Client: What is the target, and where does the binder sit?

Consultant: It is a nucleotide-binding protein from Halobacteria, related to universal stress protein UspA, or possibly one domain of it. The small binder pairs its third strand with a target strand and lays its helix against a neighbouring target helix.

Client: The target sequence is MFNRILLPTDGTDAMQTVIDHVVDIATRRDAVVHILYVVDDRAFLTLQDGMKADVIAELETEGEATLETTTRLFHDSDITTTTALRKGDPADEIISYATEADIDLITMGTRRSDYTENLVGSVSQSIVARADIPVLTTNLTHDDDS

The starting binder is HFPGIYVTIKFIDEGERVRVIIEMSDENVDLTMYFKVPKDDYDGIKEKIEIMLELILDIIKSNQ

Predicted complex (target, then binder):
């Protein structure tokens, strides 16, 4: 039960709390953690193809760095991780990945304090509404509560 | 003892399925679990709630 855990990440500092919770769950269950970064390529509708490719390549580089950094946070914990980078609609790609990899738990952070441009909140709401597997959210009410 | 720990469980009727929302928080964590079960599966709802509570409690124990 809960042997394949999906952790979508956007690389923010607030993710440390979510990562700590994932480590706690995975350690007690010998789970594999799938770390997924989705490049949201929908925002580049008006760019020329060459410029769009340059922006996406830059975002992919950031995504790869985020995946590497996030993976390093698991190295001290003996947890098996795998990483993936996808491009597209974040909610679609997360749900599609969960089906492809037979994920049995999706974990994510959510922030409710600023909703006007909160893409993370919109993605998590879509995941909660659409997913057929359990979704665990960590409420990130303040990002410097350490 | 439970200083600062609270748990709420909500049930939302979505027609053929019930959405279950379990909120749990203490001074270190603030978690919400979402899952869905068939509306008329009493034993399935209870079993899933117990499983989800165990998972959340594992997080709480690790943060003590």
């Amino acid at each position: 039960m809960f042997n394949r855990i999906l952790l979508p990440t956007d690389g923010t500092d607030a993710m440390q709390t979510v990562i700590d919770h994932v480590v706690d769950i995975a350690t007690r269950r010998d789970a594999v953690v799938h770390i997924l970064y989705v490049v949201d390529d929908r925002a580049f509708l008006t760019l020329q193809d060459g410029m769009k490719a340059d922006v996406i390549a830059e975002l992919e580089t950031e995504g790869e760095a985020t995946l590497e950094t996030t993976t390093r946070l698991f190295h001290d914990s003996d947890i098996t991780t795998t990483t993936a980078l996808r491009k597209g609609d974040p909610a679609d790609e997360i749900i599609s990945y969960a089906t492809e990899a037979d994920i049995d738990l999706i974990t994510m952070g959510t922030r409710r304090s600023d909703y006007t441009e909160n893409l993370v909140g919109s993605v998590s709401q879509s995941i909660v509404a659409r997913a057929d597997i359990p979704v665990l959210t960590t409420n990130l009410t303040h990002d410097d509560d350490s | 003892h439970f200083p600062g720990i609270y748990v709420t469980i909500k049930f939302i009727d979505e027609g053929e399925r019930v959405r279950v929302i379990i909120e749990m928080s203490d001074e270190n964590v603030d978690l919400t679990m979402y899952f869905k079960v068939p509306k008329d599966d009493y034993d399935g709802i209870k079993e899933k709630i117990e499983i989800m509570l165990e998972l959340i409690l594992d997080i709480i124990k690790s943060n003590q």

How are swaps in the binder judged?

Consultant: Each step is compared with the working design, the best so far. All structures and binding changes come from computer predictions, not measurements.

Client: Take Glu54→Phe + Ser62→Ala. On the binder's helix, Glu54 grazes target Arg29 and Ser62 rests against target Asp24.

Consultant: The design ranks about level, so the start stays. Phe54 finds no steady partner, Ala62 only brushes Asp24, and binder Thr32 loses a hydrogen bond to target Thr137.

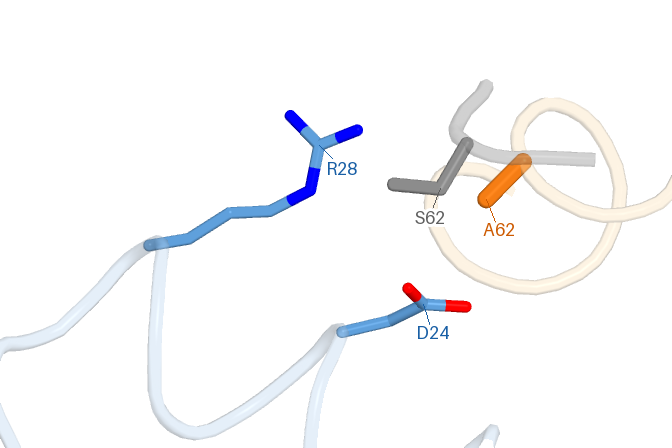
Ser62→Ala near Asp24 and Arg28, with the old side chain gray, the new one orange and target residues blue. Throughout, dashed lines are the polar contacts of just the one model drawn; a bond that most other predictions lack is treated as absent in the text.

Client: Arg17→Asn + Asn63→Asp? Arg17, on the second strand, forms a salt bridge with target Asp132; helix residue Asn63 skims target His21 and Asp24.

Consultant: Affinity is expected to hold steady, and neither swap is kept. Both positions lose contact, suggesting that this salt bridge is dispensable.

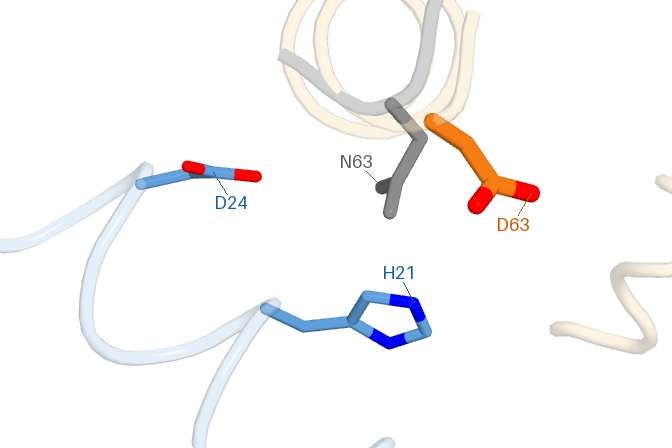
Asn63→Asp near target His21 and Asp24.

Client: Arg19→Gln + Leu31→Ala? Second-strand Arg19 grazes target Val128 and Ala129, while third-strand Leu31 packs against target His21 and Thr138.

Consultant: The modelled interaction hardly changes, so the start remains. Gln19 hydrogen-bonds to the Val128 backbone, perhaps offsetting the packing that little Ala31 gives up.

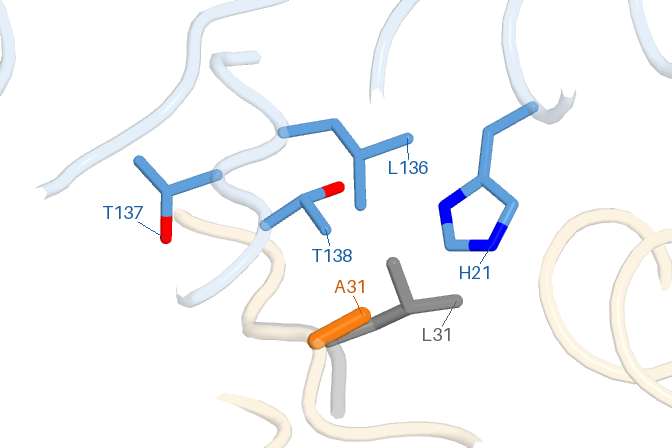
Leu31→Ala beside target His21, Leu136, Thr137 and Thr138.

Client: What about Ile51→Ala + Met52→Ser? Both helix residues lean on target Phe2, and Met52 also on Pro134.

Consultant: This is expected to enhance affinity and becomes the working design. Ala51 meets target Met1 and Phe2, while Ser52 just brushes Phe2. Binder Met33 now reaches Phe2, Glu47 reaches Met1, and Arg19 bonds to the target's Val128 backbone. Smaller side chains may let the target's N-terminus settle closer.

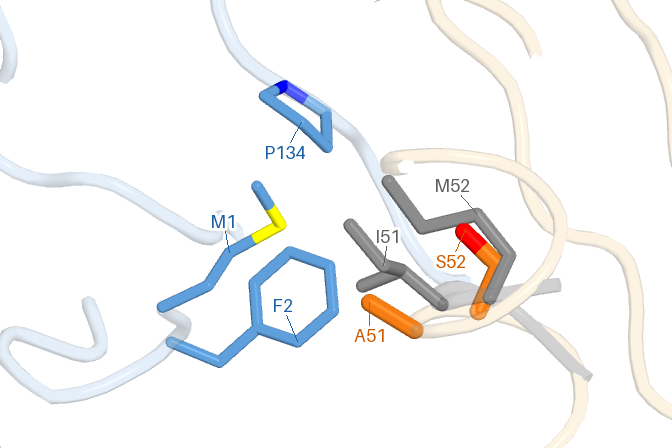
Ile51→Ala + Met52→Ser with target Met1, Phe2 and Pro134.

Client: Arg19→Ala + Leu55→Gln? Arg19 has that backbone bond, and helix residue Leu55 sits against target Phe2, Ile25 and Arg29.

Consultant: The pair ranks lower and is dropped. Ala19 loses contact. Gln55 keeps Ile25 and hydrogen-bonds to Arg29, but both it and binder Ala51 let go of Phe2. A polar amide probably suits this greasy patch poorly, though either swap could be responsible.

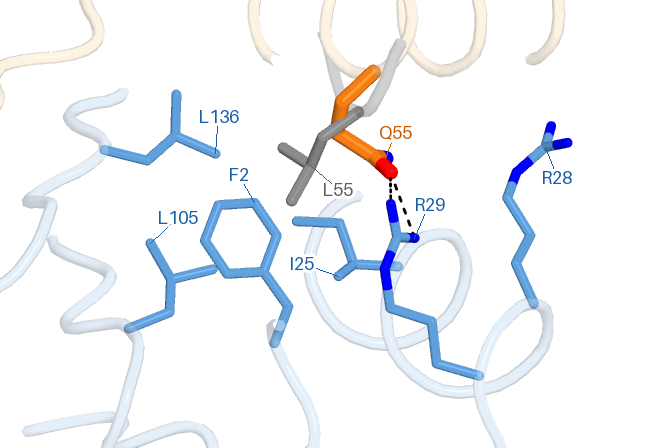
Leu55→Gln among target Phe2, Ile25, Arg28 and Arg29.

Client: Tyr34→Thr + Ser62→Glu? Third-strand Tyr34 covers target Val128, Val135 and Thr137. Ser62 touches Asp24 and now hydrogen-bonds to target Arg28.

Consultant: The modelled interaction gets weaker, so both are discarded. Thr34 keeps the backbone pairing with Val135 but packs only against Val128. Glu62 bridges to Arg28 yet puts negative charge beside Asp24. Lost aromatic cover and repulsion are both plausible causes.

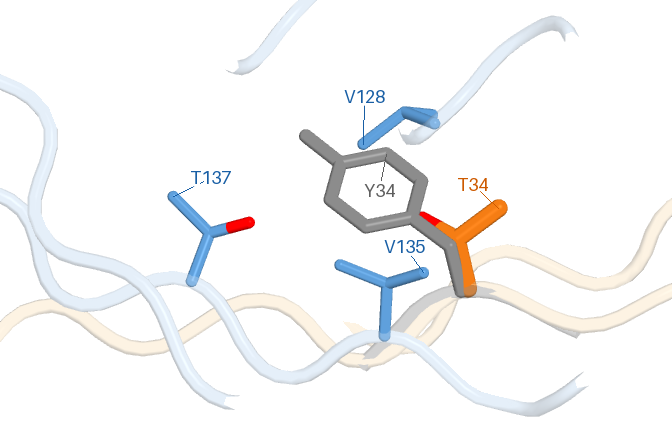
Tyr34→Thr facing target Val128, Val135 and Thr137.

Client: Lys36→Arg + Ser62→Ala? Lys36, on the third strand, hydrogen-bonds to the target's Ala129 backbone; Ser62 still contacts Asp24 and Arg28.

Consultant: This ranks higher, and both carry forward. Arg36 bonds to the backbones of target Ala129 and Ala131, and binder Arg19 gains packing against Val128. Ala62 keeps only Asp24. Arginine's branched tip may suit the backbone carbonyls, but its share isn't isolated.

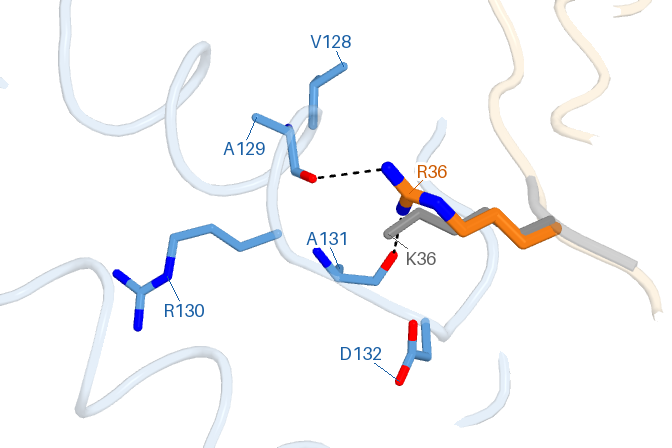
Lys36→Arg beside target Ala129, Ala131 and Asp132.

Client: Thr32→Phe + Asn63→Gln? Third-strand Thr32 pairs backbone to backbone with target Thr137, and Asn63 skims His21 and Asp24.

Consultant: The design ranks far lower and is set aside. The pairing survives and Gln63 bonds to His21, but binder Asp30 loses a salt bridge to target Arg112 and a hydrogen bond to Asn139. The bulky ring may disturb that end of the strand.

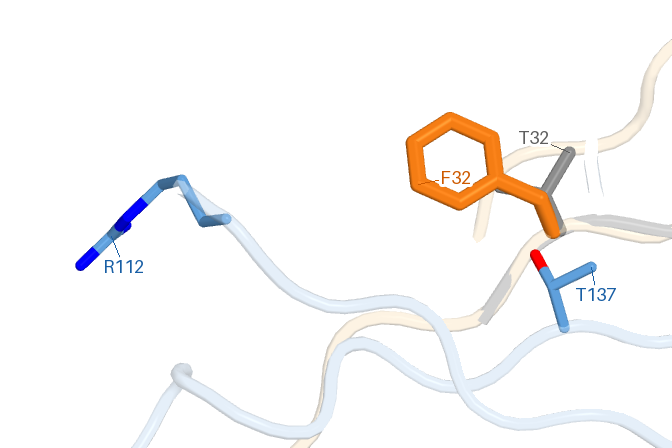
Thr32→Phe near target Arg112 and Thr137.

Client: Leu55→Phe + Asp58→Leu? Leu55 contacts target Phe2, Ile25, Arg29 and Leu136. Helix residue Asp58 rests on Arg28 and bridges to Arg29.

Consultant: These are expected to reduce affinity and aren't kept. Phe55 adds target Leu105, but Leu58 retains only Arg28. The lost salt bridge or crowding by the ring could outweigh the added packing.

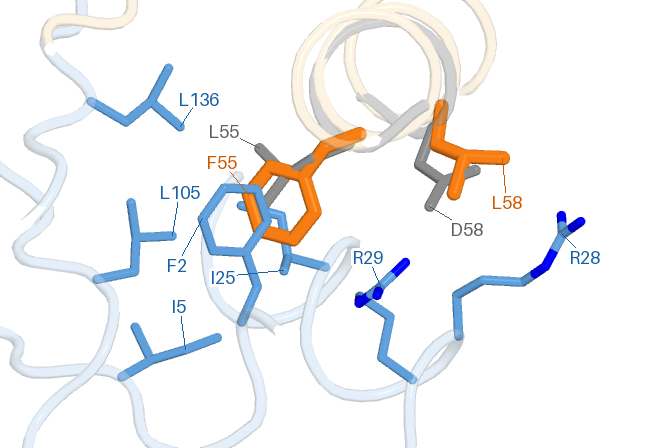
Leu55→Phe + Asp58→Leu with target Phe2, Ile25, Arg28, Arg29 and Leu105.

Client: Ala62→Val alone? The alanine lies against target Asp24.

Consultant: The modelled interaction gets weaker, so alanine stays. Val62 has no steady contact, and binder Arg19 stops packing against target Val128. Valine's branching may fit this helical spot badly.

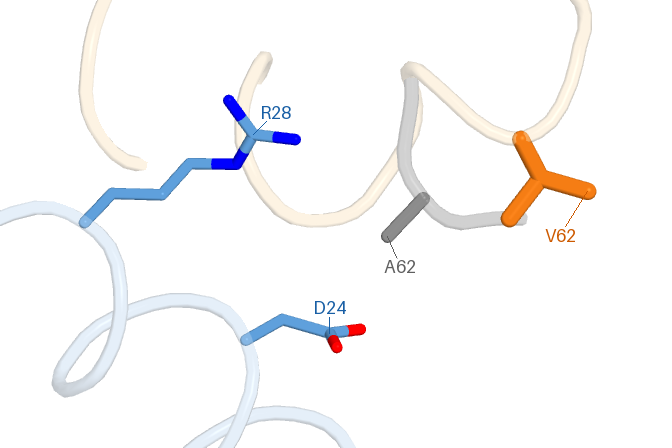
Ala62→Val near target Asp24 and Arg28.

Client: Asp43→Ala, at a helix position with no steady target contact?

Consultant: The ranking is essentially unchanged, and the working design stands. Alanine makes no contact either, which likely explains it.

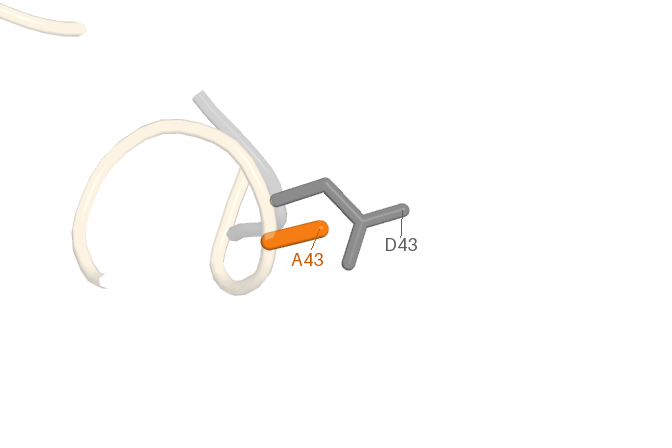
Asp43→Ala, with no target residue close enough to draw.

Client: Ile5→Val + Thr32→Asn? Loop residue Ile5 has no steady partner, while Thr32 pairs with target Thr137.

Consultant: That ranks lower and is dropped. The contacts don't change, so they offer no explanation. Threonine's preference for strands might matter.

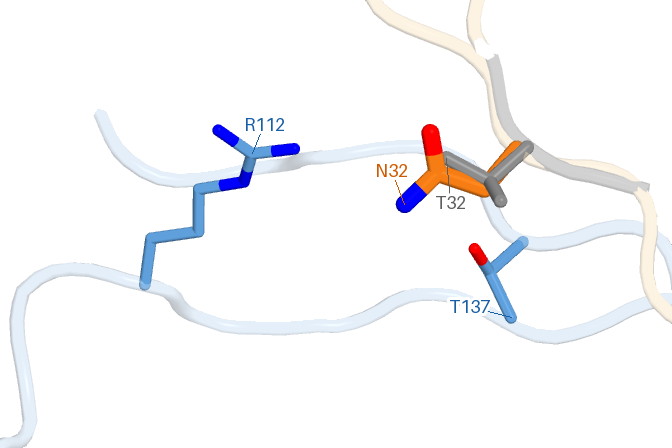
Thr32→Asn near target Arg112 and Thr137.

Client: Lys48→Asn + Leu55→Glu? On the helix, Lys48 grazes target Met1, and Leu55 occupies the patch around Phe2 and Ile25.

Consultant: Expect reduced affinity; neither is adopted. Asn48 packs against Met1, and Glu55 bridges to target Arg28 and Arg29. Binder Glu54 also bridges to Arg28, but Asp58 loses its bridge to Arg29, and Glu55 lacks leucine's contact with Leu136. Charge among hydrophobic groups may cost more than it returns.

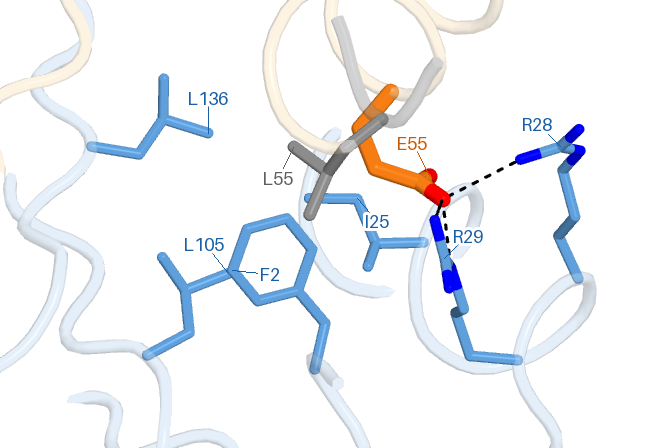
Leu55→Glu among target Phe2, Ile25, Arg28 and Arg29.

Client: Tyr6→Asn + Arg19→Lys? First-strand Tyr6 has no steady target contact; Arg19 packs against and hydrogen-bonds to target Val128.

Consultant: The modelled interaction gets weaker, and both are left behind. Asn6 makes no contact, and Lys19 merely brushes Val128. The lost bond may matter, or Tyr6 may support the binder's fold.

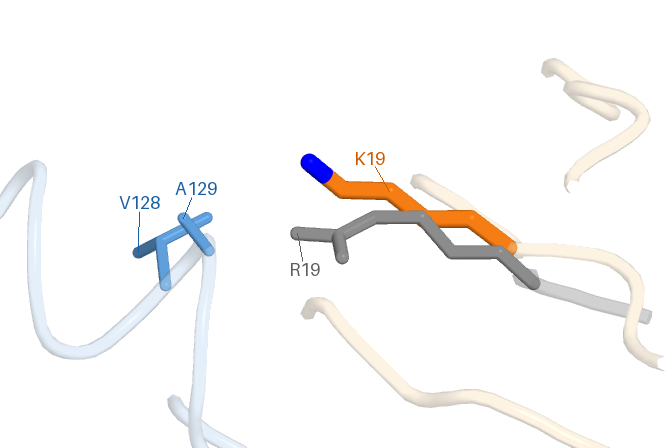
Arg19→Lys near target Val128 and Ala129.

Client: Thr32→Met + Met33→Thr? Thr32 pairs with Thr137, and its neighbour Met33 nestles among target Phe2, Leu105, Pro134 and Leu136.

Consultant: This is expected to reduce affinity sharply and is rejected. Met32 keeps the pairing, but Thr33 only grazes Val135 and Leu136. It is probably too short for that hydrophobic hollow, although losing Thr32 may contribute.

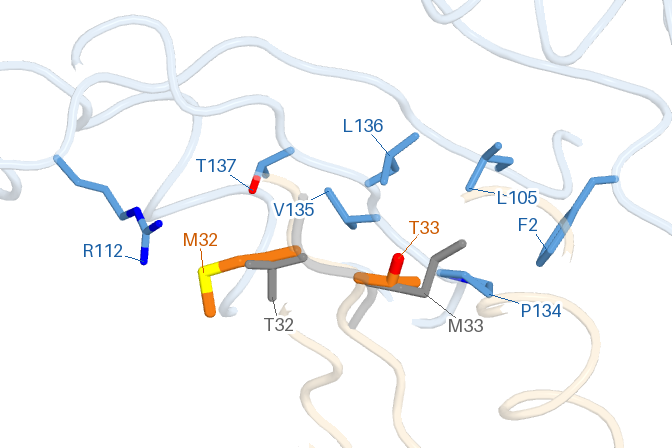
Thr32→Met + Met33→Thr with target Phe2, Leu105, Pro134, Leu136 and Thr137.

Client: Arg17→Tyr + Leu31→His? Arg17 bridges to target Asp132, and Leu31 rests on target Thr138.

Consultant: The modelled interaction gets much weaker, so neither stays. Tyr17 loses contact, though binder Arg36 takes over the bridge. His31 touches target His21 and bonds to Thr138, but binder Asp30 loses its Arg112 bridge and an Asn139 hydrogen bond. Since Asn17 is tolerated, disruption around Asp30 seems the likelier cause.

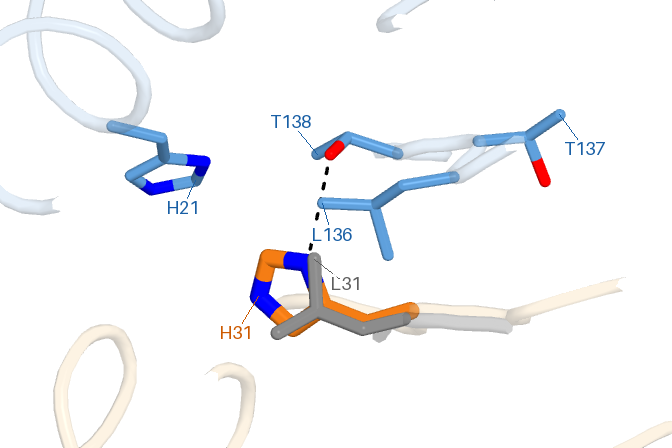
Leu31→His beside target His21 and Thr138.

Client: Ile56→Met? This helix residue only brushes target Leu136.

Consultant: It ranks higher and joins the working design. Met56 touches Leu136 just as lightly, so the contacts don't explain the gain.

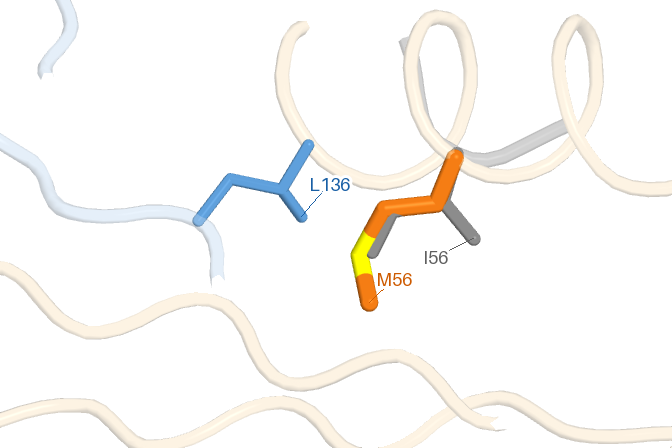
Ile56→Met near target Leu136.

Client: Ala51→Phe + Ile59→Lys? Ala51 meets target Met1 and Phe2; further along the helix, Ile59 packs against target His21 and Ile25.

Consultant: The pair ranks far lower and is discarded. Phe51 keeps the same partners. Lys59 bonds to His21 and bridges to Asp24 but abandons Ile25. Lost hydrophobic packing, renewed bulk at 51, or both may be responsible.

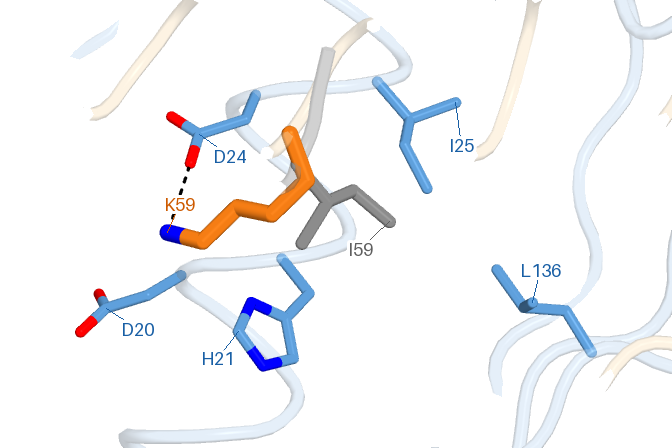
Ile59→Lys among target His21, Asp24 and Ile25.

Client: Glu54→Met + Leu55→Ile? Glu54 grazes target Arg29, and Leu55 contacts Phe2, Ile25 and Arg29.

Consultant: Predicted affinity is about the same, so the working design stands. Met54 still grazes Arg29. Ile55 leaves Arg29 but holds Phe2 and Ile25, which seems sufficient.

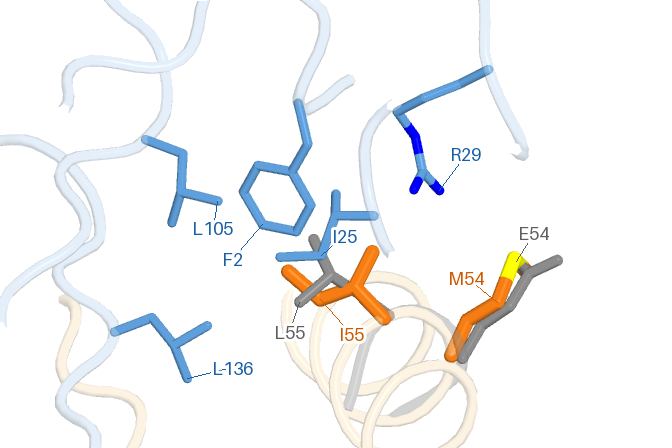
Leu55→Ile + Glu54→Met with target Phe2, Ile25 and Arg29.

Client: Which design is best overall?

Consultant: The one carrying Lys36→Arg + Ile51→Ala + Met52→Ser + Ile56→Met + Ser62→Ala. It ranks far higher than the start, with a confidently predicted interface. Its sequence is HFPGIYVTIKFIDEGERVRVIIEMSDENVDLTMYFRVPKDDYDGIKEKIEASLELMLDIIKANQ

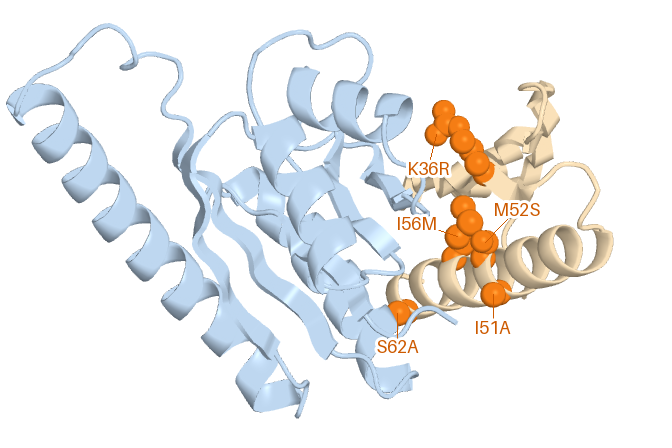
The final complex, with the target pale blue, the binder pale orange and side chains that differ from the start as orange spheres.

Client: So what does this target want from a binder?

Consultant: The predictions favor a strand paired with the target from Val135 to Asn139. Along it, they favor binder Asp30 reaching target Arg112 and Asn139, threonine at 32, a long hydrophobic side chain at 33 and an aromatic one at 34. Arginines at 19 and 36 suit the target backbone from Val128 to Ala131.

On the binder's helix, they favor small residues at 51 and 52 beside the target's N-terminus, leucine or isoleucine at 55 against target Phe2 and Ile25, methionine at 56, aspartate at 58 facing target Arg29, isoleucine at 59 and alanine at 62.

They disfavor polar or charged residues at 55 and 59, even when these add salt bridges, as well as larger side chains at 62 and changes that loosen Asp30. Most swaps come in pairs, so only the preferences for Met56 over isoleucine and Ala62 over valine rest on single swaps.